Biochemist: The target is a solute-binding protein family 3/N-terminal domain-containing protein from Pseudomonadota.

Its sequence is: MQVKQAIKLLAVALLAALSFTRSPLGAASVAAAETVRVAHDQRFPPFAEVVDGHSAGLAVDVLKAAATQAGLELVLVPVPFVEVQKTLEDGRADAIFPLAINPERVKLFDFSAPLVVTGGALFVRSGAPTPDFAALTGKTVTTPKTGPLAEYIAKRYPDVKLLVTANYDESLNQLVSGQADAAALNFQAGARIARMVVPGKVTEPKTLFWELPLAVAVPKGRRADLVDKLNGGIAAIRADGTWQKINDAYLAQ

The starting minibinder is: MAKKVKDMTDQELYEYLESEYDLPGPEAELRLQFLKEFFPDVDLSTEEGKKEVKEYRNKLKKRS

Every structure and binding effect we discuss is inferred by computation rather than measured.

What does the binder mutant D10S/R31K/Y56F do?

Structural biologist: Binder D10 hydrogen-bonds to target Q85 and pairs with R105. Binder R31 meets target P148 and E151, while binder Y56 contacts target E151 and K155, hydrogen-bonding to the latter's backbone. The mutant outperforms the start in silico and becomes the current lead. S10 hydrogen-bonds to target N102 and E104, K31 preserves a salt bridge to E151, and F56 keeps its neighbours but loses the hydrogen bond. Serine may suit acidic E104 better than aspartate does, though no edit is isolated.

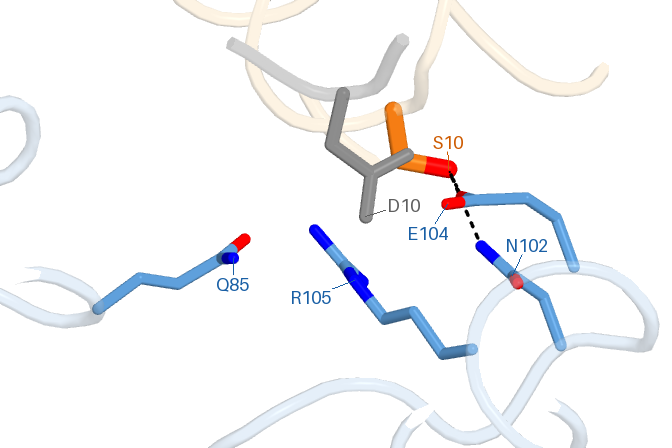
D10S near target Q85, N102, E104 and R105, with the old side chain gray, the new one orange and target residues blue. Here and below, any dashes link polar atoms that lie close in one sampled model; a bond that most other predictions lack is treated as absent in the text.

Biochemist: What about L60V?

Structural biologist: L60, in the binder's third helix, rests against target A150, E151 and A154. With valine the modelled interaction gets stronger, so the edit joins the current lead. V60 keeps those partners, while binder R63 gains contact with target L162 and a backbone hydrogen bond to V164. The shorter side chain probably lets the binder's tail settle closer.

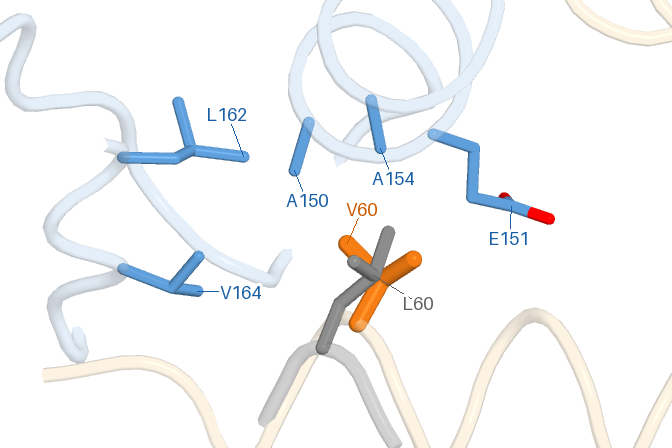
L60V with target A150, E151, A154, L162 and V164.

Biochemist: How does P26S/E27D/F56Q fare?

Structural biologist: Early in the binder's second helix, P26 lies against target F44 and F47, and E27 against target P148. F56 covers target E151 and K155. This mutant is far inferior by the score and is dropped. S26 and D27 gain hydrogen bonds to target N186 and Y168, respectively, but Q56 loses E151 and binder R63 loses its contacts. The new polar bonds may not repay the lost packing.

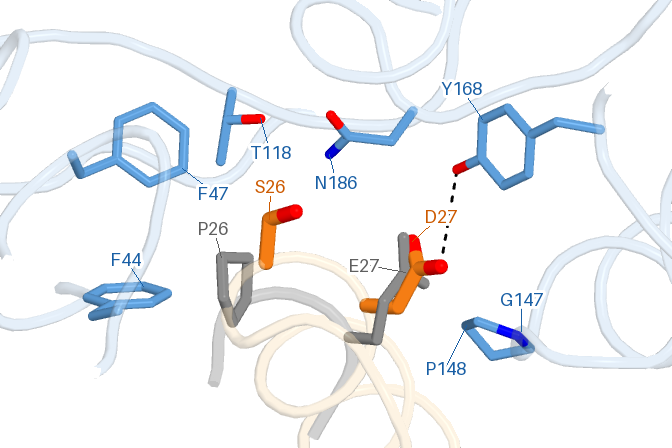
P26S/E27D among target F44, F47, P148, Y168 and N186.

Biochemist: And E15W/K31L/E37W?

Structural biologist: Binder E15 touches target V82, while K31 and E37 form salt bridges to target E151 and R156, respectively. The modelled interaction gets much weaker than the current lead's. W15 still meets V82, L31 touches target P148, and W37 reaches target Y152 and W210, but both bridges disappear. Hydrophobic contact seems a poor substitute for those charge pairs.

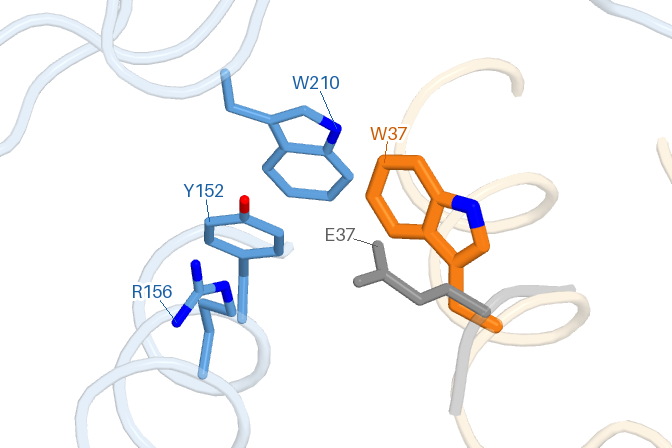
E37W beside target Y152, R156 and W210.

Biochemist: What happens with E29R/L30M/F38P?

Structural biologist: All sit in the binder's second helix. E29 pairs with target R105 and touches F44, A100 and L212; L30 nestles among target P148, W210 and L212; F38 meets target Y152, K155 and R156. The mutant underperforms severely in silico. It cannot be placed reliably, so its contacts are unknown. Arginine could repel R105 and proline could distort the helix, but neither explanation is tested alone.

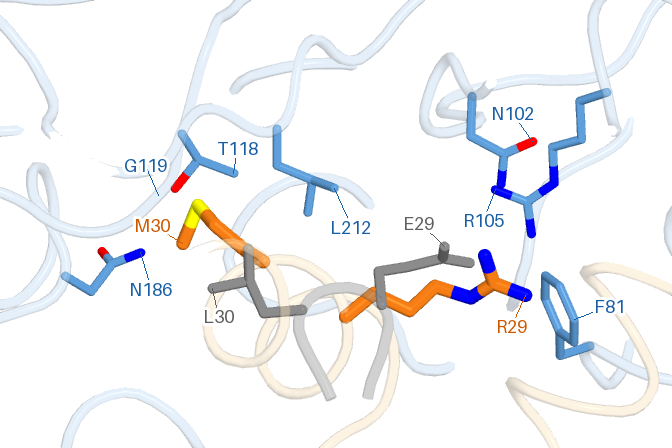
E29R/L30M overlaid on the earlier design's pose, with target F81, R105, T118 and L212.

Biochemist: What comes of T9N/L30A/S64M?

Structural biologist: Binder loop residues T9 and S64 only graze the target, near E104 and V164 respectively, whereas L30 occupies its hydrophobic patch. By the score, the result is far inferior to the current lead. N9 remains marginal, M64 contacts V164, and A30 no longer reaches target L212. A gap left by the smaller alanine is a plausible cause.

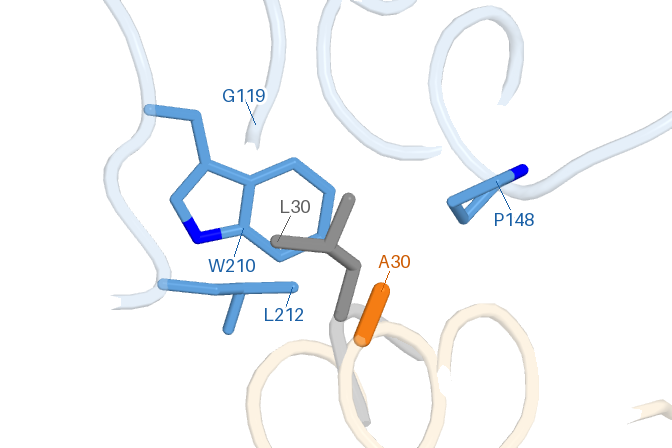
L30A with target G119, P148, W210 and L212.

Biochemist: What does K36R do?

Structural biologist: K36, on the binder's second helix, just brushes target E104. The modelled interaction is essentially unchanged, and the current lead stays. R36 does form a salt bridge with E104, but competition from water may leave that pairing worth little.

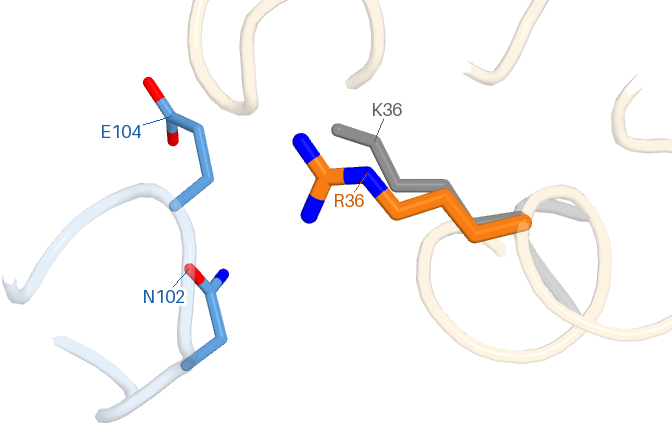
K36R near target N102 and E104.

Biochemist: And K50R?

Structural biologist: K50 sits in the binder's third helix with no lasting target contact. The mutant roughly ties with the current lead in silico and is not kept. Arginine finds no partner either, consistent with a conservative swap outside the interface.

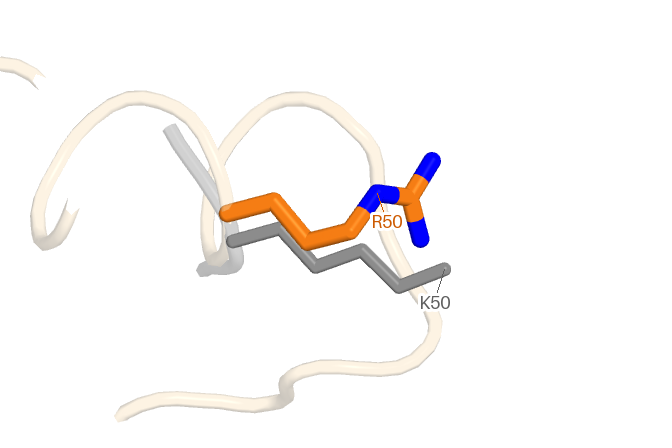
K50R, with no target residue close enough to draw.

Biochemist: How about S10M/Q11E/F56N?

Structural biologist: Binder S10 hydrogen-bonds to target N102 and E104, Q11 bonds to the backbone of target V82, and F56 lies across target E151 and K155. Here the modelled interaction becomes far weaker. Each replacement only skims the target, and binder V60, K61 and R63 also shed contacts. The first and third helices appear to loosen together.

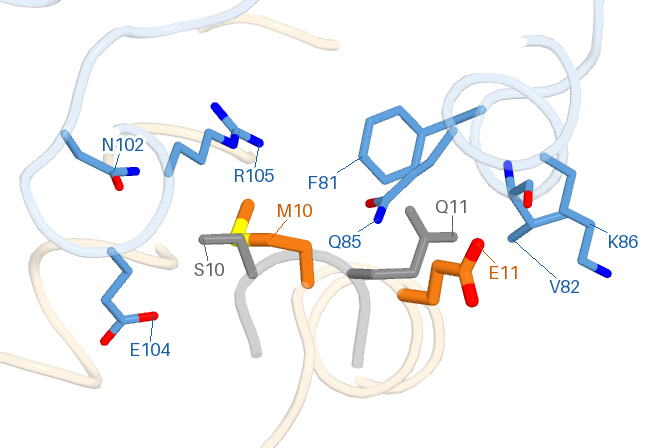
S10M/Q11E near target V82, Q85, N102, E104 and R105.

Biochemist: Where does E15V/Q33R/R63K land?

Structural biologist: Binder E15 touches target V82, Q33 hydrogen-bonds to target W210, and R63 holds target L162 and V164. It comes out about level by the score, leaving the current lead in place. V15 keeps V82, R33 bonds to the backbone of target E211, and binder E37 loses its salt bridge. K63 retains the bond to V164, presumably because it uses only backbone atoms.

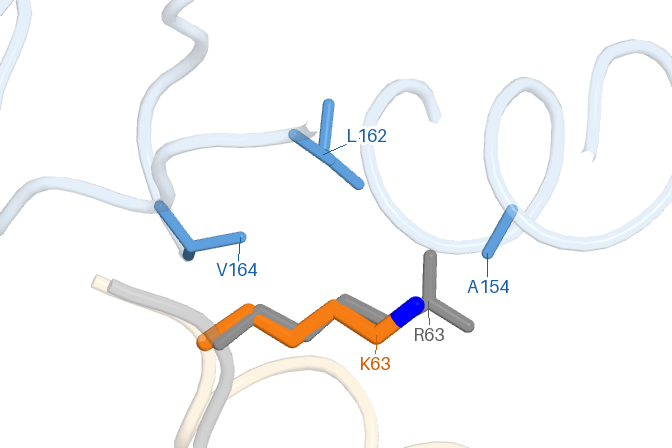
R63K with target A154, L162 and V164.

Biochemist: What is predicted for Q11V/K36H/K61W?

Structural biologist: Binder Q11 bonds to target V82, K36 grazes target E104, and K61 leans on target K145. The modelled interaction hardly changes, and the edits are set aside. V11 loses the hydrogen bond, H36 has no stable partner, and W61 still meets K145. These positions seem tolerant, although opposing effects could cancel.

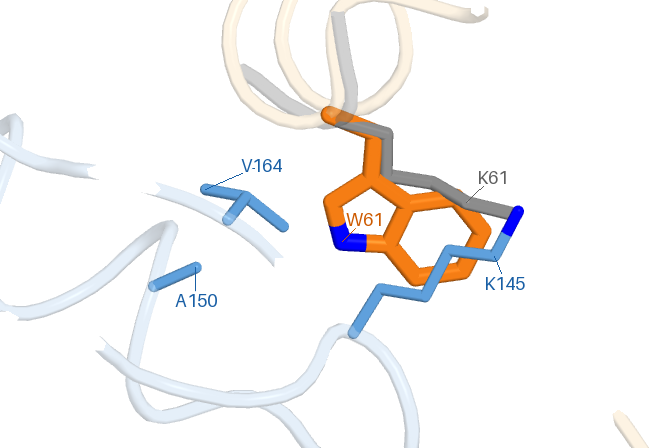
K61W beside target K145, A150 and V164.

Biochemist: And L17I/P24Y/E55D?

Structural biologist: Binder L17 and E55 make no persistent target contact, while P24, in the loop before the second helix, touches target P45. This mutant is superior by the score and becomes the current lead. Y24 spans target R43 and P45, and binder E18 replaces D22 as the salt-bridge partner of R43. Binder Q11 gains target F81, though binder Q33 and E37 lose their polar links. I17 and D55 stay off the interface, so the broader aromatic surface is a likely contributor, but indirect effects from those edits remain possible.

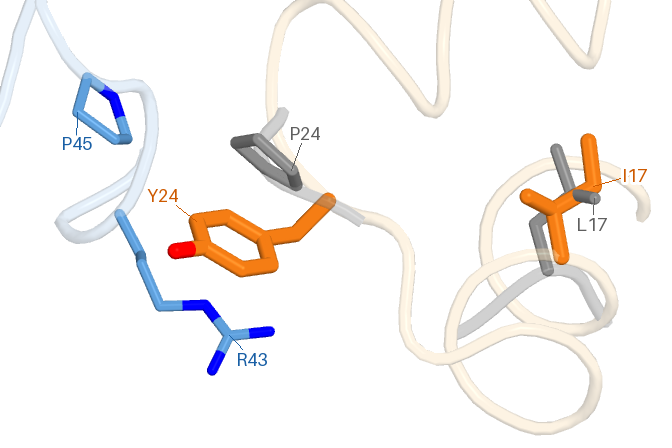
P24Y/L17I with target R43 and P45.

Biochemist: What follows from E18S/L30E/F34G?

Structural biologist: Binder E18 pairs with target R43, L30 fills its hydrophobic patch, and F34 lies among target E151, Y152, K155 and W210. In silico, the mutant underperforms the current lead by a wide margin. S18 loses the bridge, E30 loses target L212, and G34 scarcely reaches W210. Putting charge in a nonpolar site and replacing a helical aromatic with flexible glycine are both probably costly.

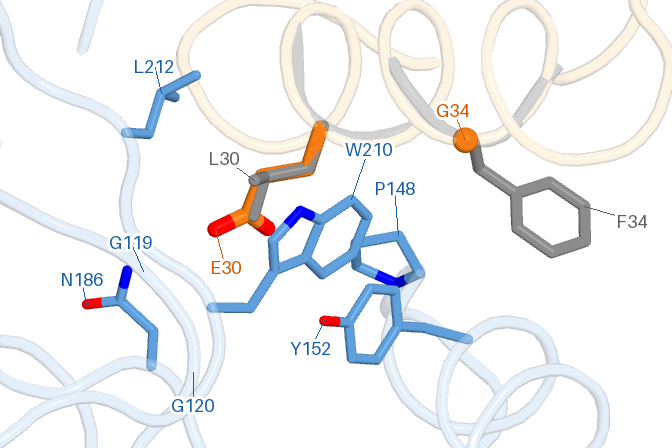
L30E/F34G among target P148, Y152, W210 and L212.

Biochemist: How does E37D compare?

Structural biologist: In the current lead, E37 makes only glancing contact with target Y152. The mutant is about equal by the score and is not carried forward. The shorter D37 has no regular partner, suggesting there is little to lose here in this design.

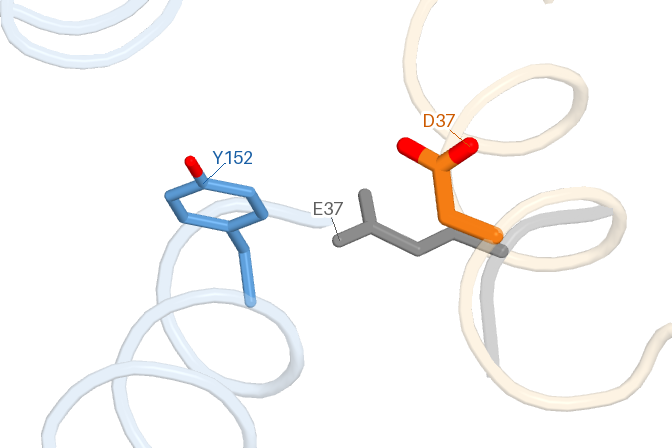
E37D near target Y152.

Biochemist: What about Y24F/F34Y/R63K?

Structural biologist: Binder Y24 covers target R43 and P45, F34 sits by target Y152 and W210, and R63 adjoins target L162 and V164. Performance in silico is much the same, so the current lead stands. Each replacement keeps its predecessor's partners, which suggests that the rings at 24 and 34 matter more than a hydroxyl.

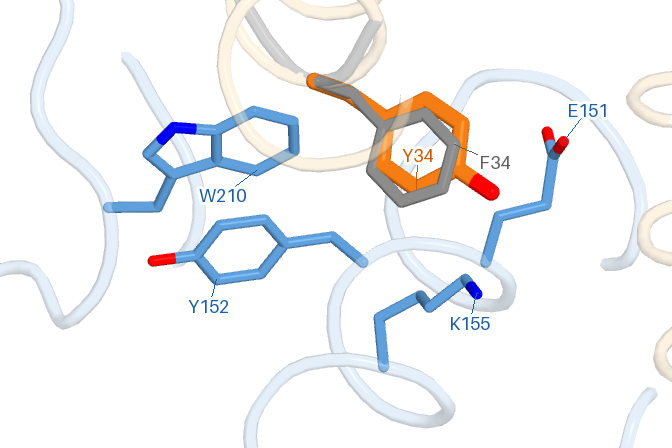
F34Y with target E151, Y152, K155 and W210.

Biochemist: And Y14S/E15M/F56L?

Structural biologist: Binder Y14 rests on target F81, E15 brushes target V82, and F56 contacts target E151 and K155. The modelled interaction gets weaker, and the edits are dropped. S14 still touches F81 and M15 remains peripheral, but L56 loses E151, and binder S10, F39 and V60 give up some packing. Smaller side chains may support the interface less well than the rings do.

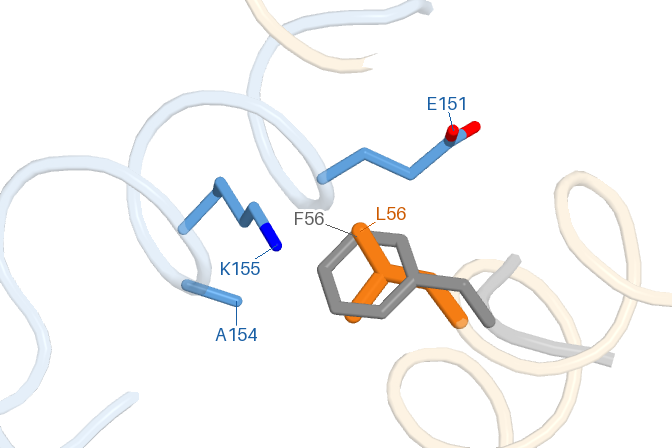
F56L beside target E151, A154 and K155.

Biochemist: Which design is best overall?

Structural biologist: The current lead, carrying D10S/L17I/P24Y/R31K/E55D/Y56F/L60V. It far outperforms the start in silico, and its interface is predicted with confidence.

Its sequence is: MAKKVKDMTSQELYEYIESEYDLYGPEAELKLQFLKEFFPDVDLSTEEGKKEVKDFRNKVKKRS

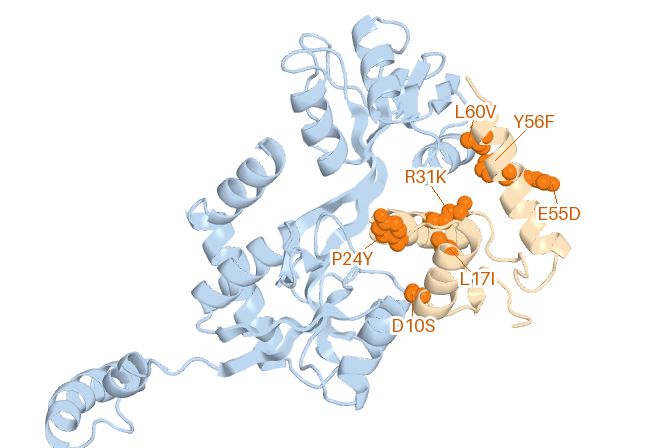
The final complex, with the target pale blue, the binder pale orange and side chains that differ from the start as orange spheres.

Biochemist: So what does this target want from a binder?

Structural biologist: The predictions favor a hydrophobic face on the binder's second helix: P26 against target F44 and F47, L30 reaching target P148, W210 and L212, and aromatics at 34 and 38 beside target Y152 and K155. Complementary charges surround it, with binder E18, E29 and K31 pairing with target R43, R105 and E151, respectively.

Farther out, they favor a small hydrogen-bonding residue at binder position 10, aromatic rings at 24 and 56, and compact valine at 60, with the tail's backbone bonded to target V164. Only the valine's predicted benefit is isolated; the other preferences are inferred from contacts and combined edits.

They argue against shrinking or charging binder L30, removing the rings at 34, 38 or 56, and giving up the charge pairs at 29 and 31. Binder positions 36, 50, 61 and 63 appear to tolerate the substitutions tried. An added hydrogen bond or salt bridge need not improve predicted binding, especially when packing is lost along the way.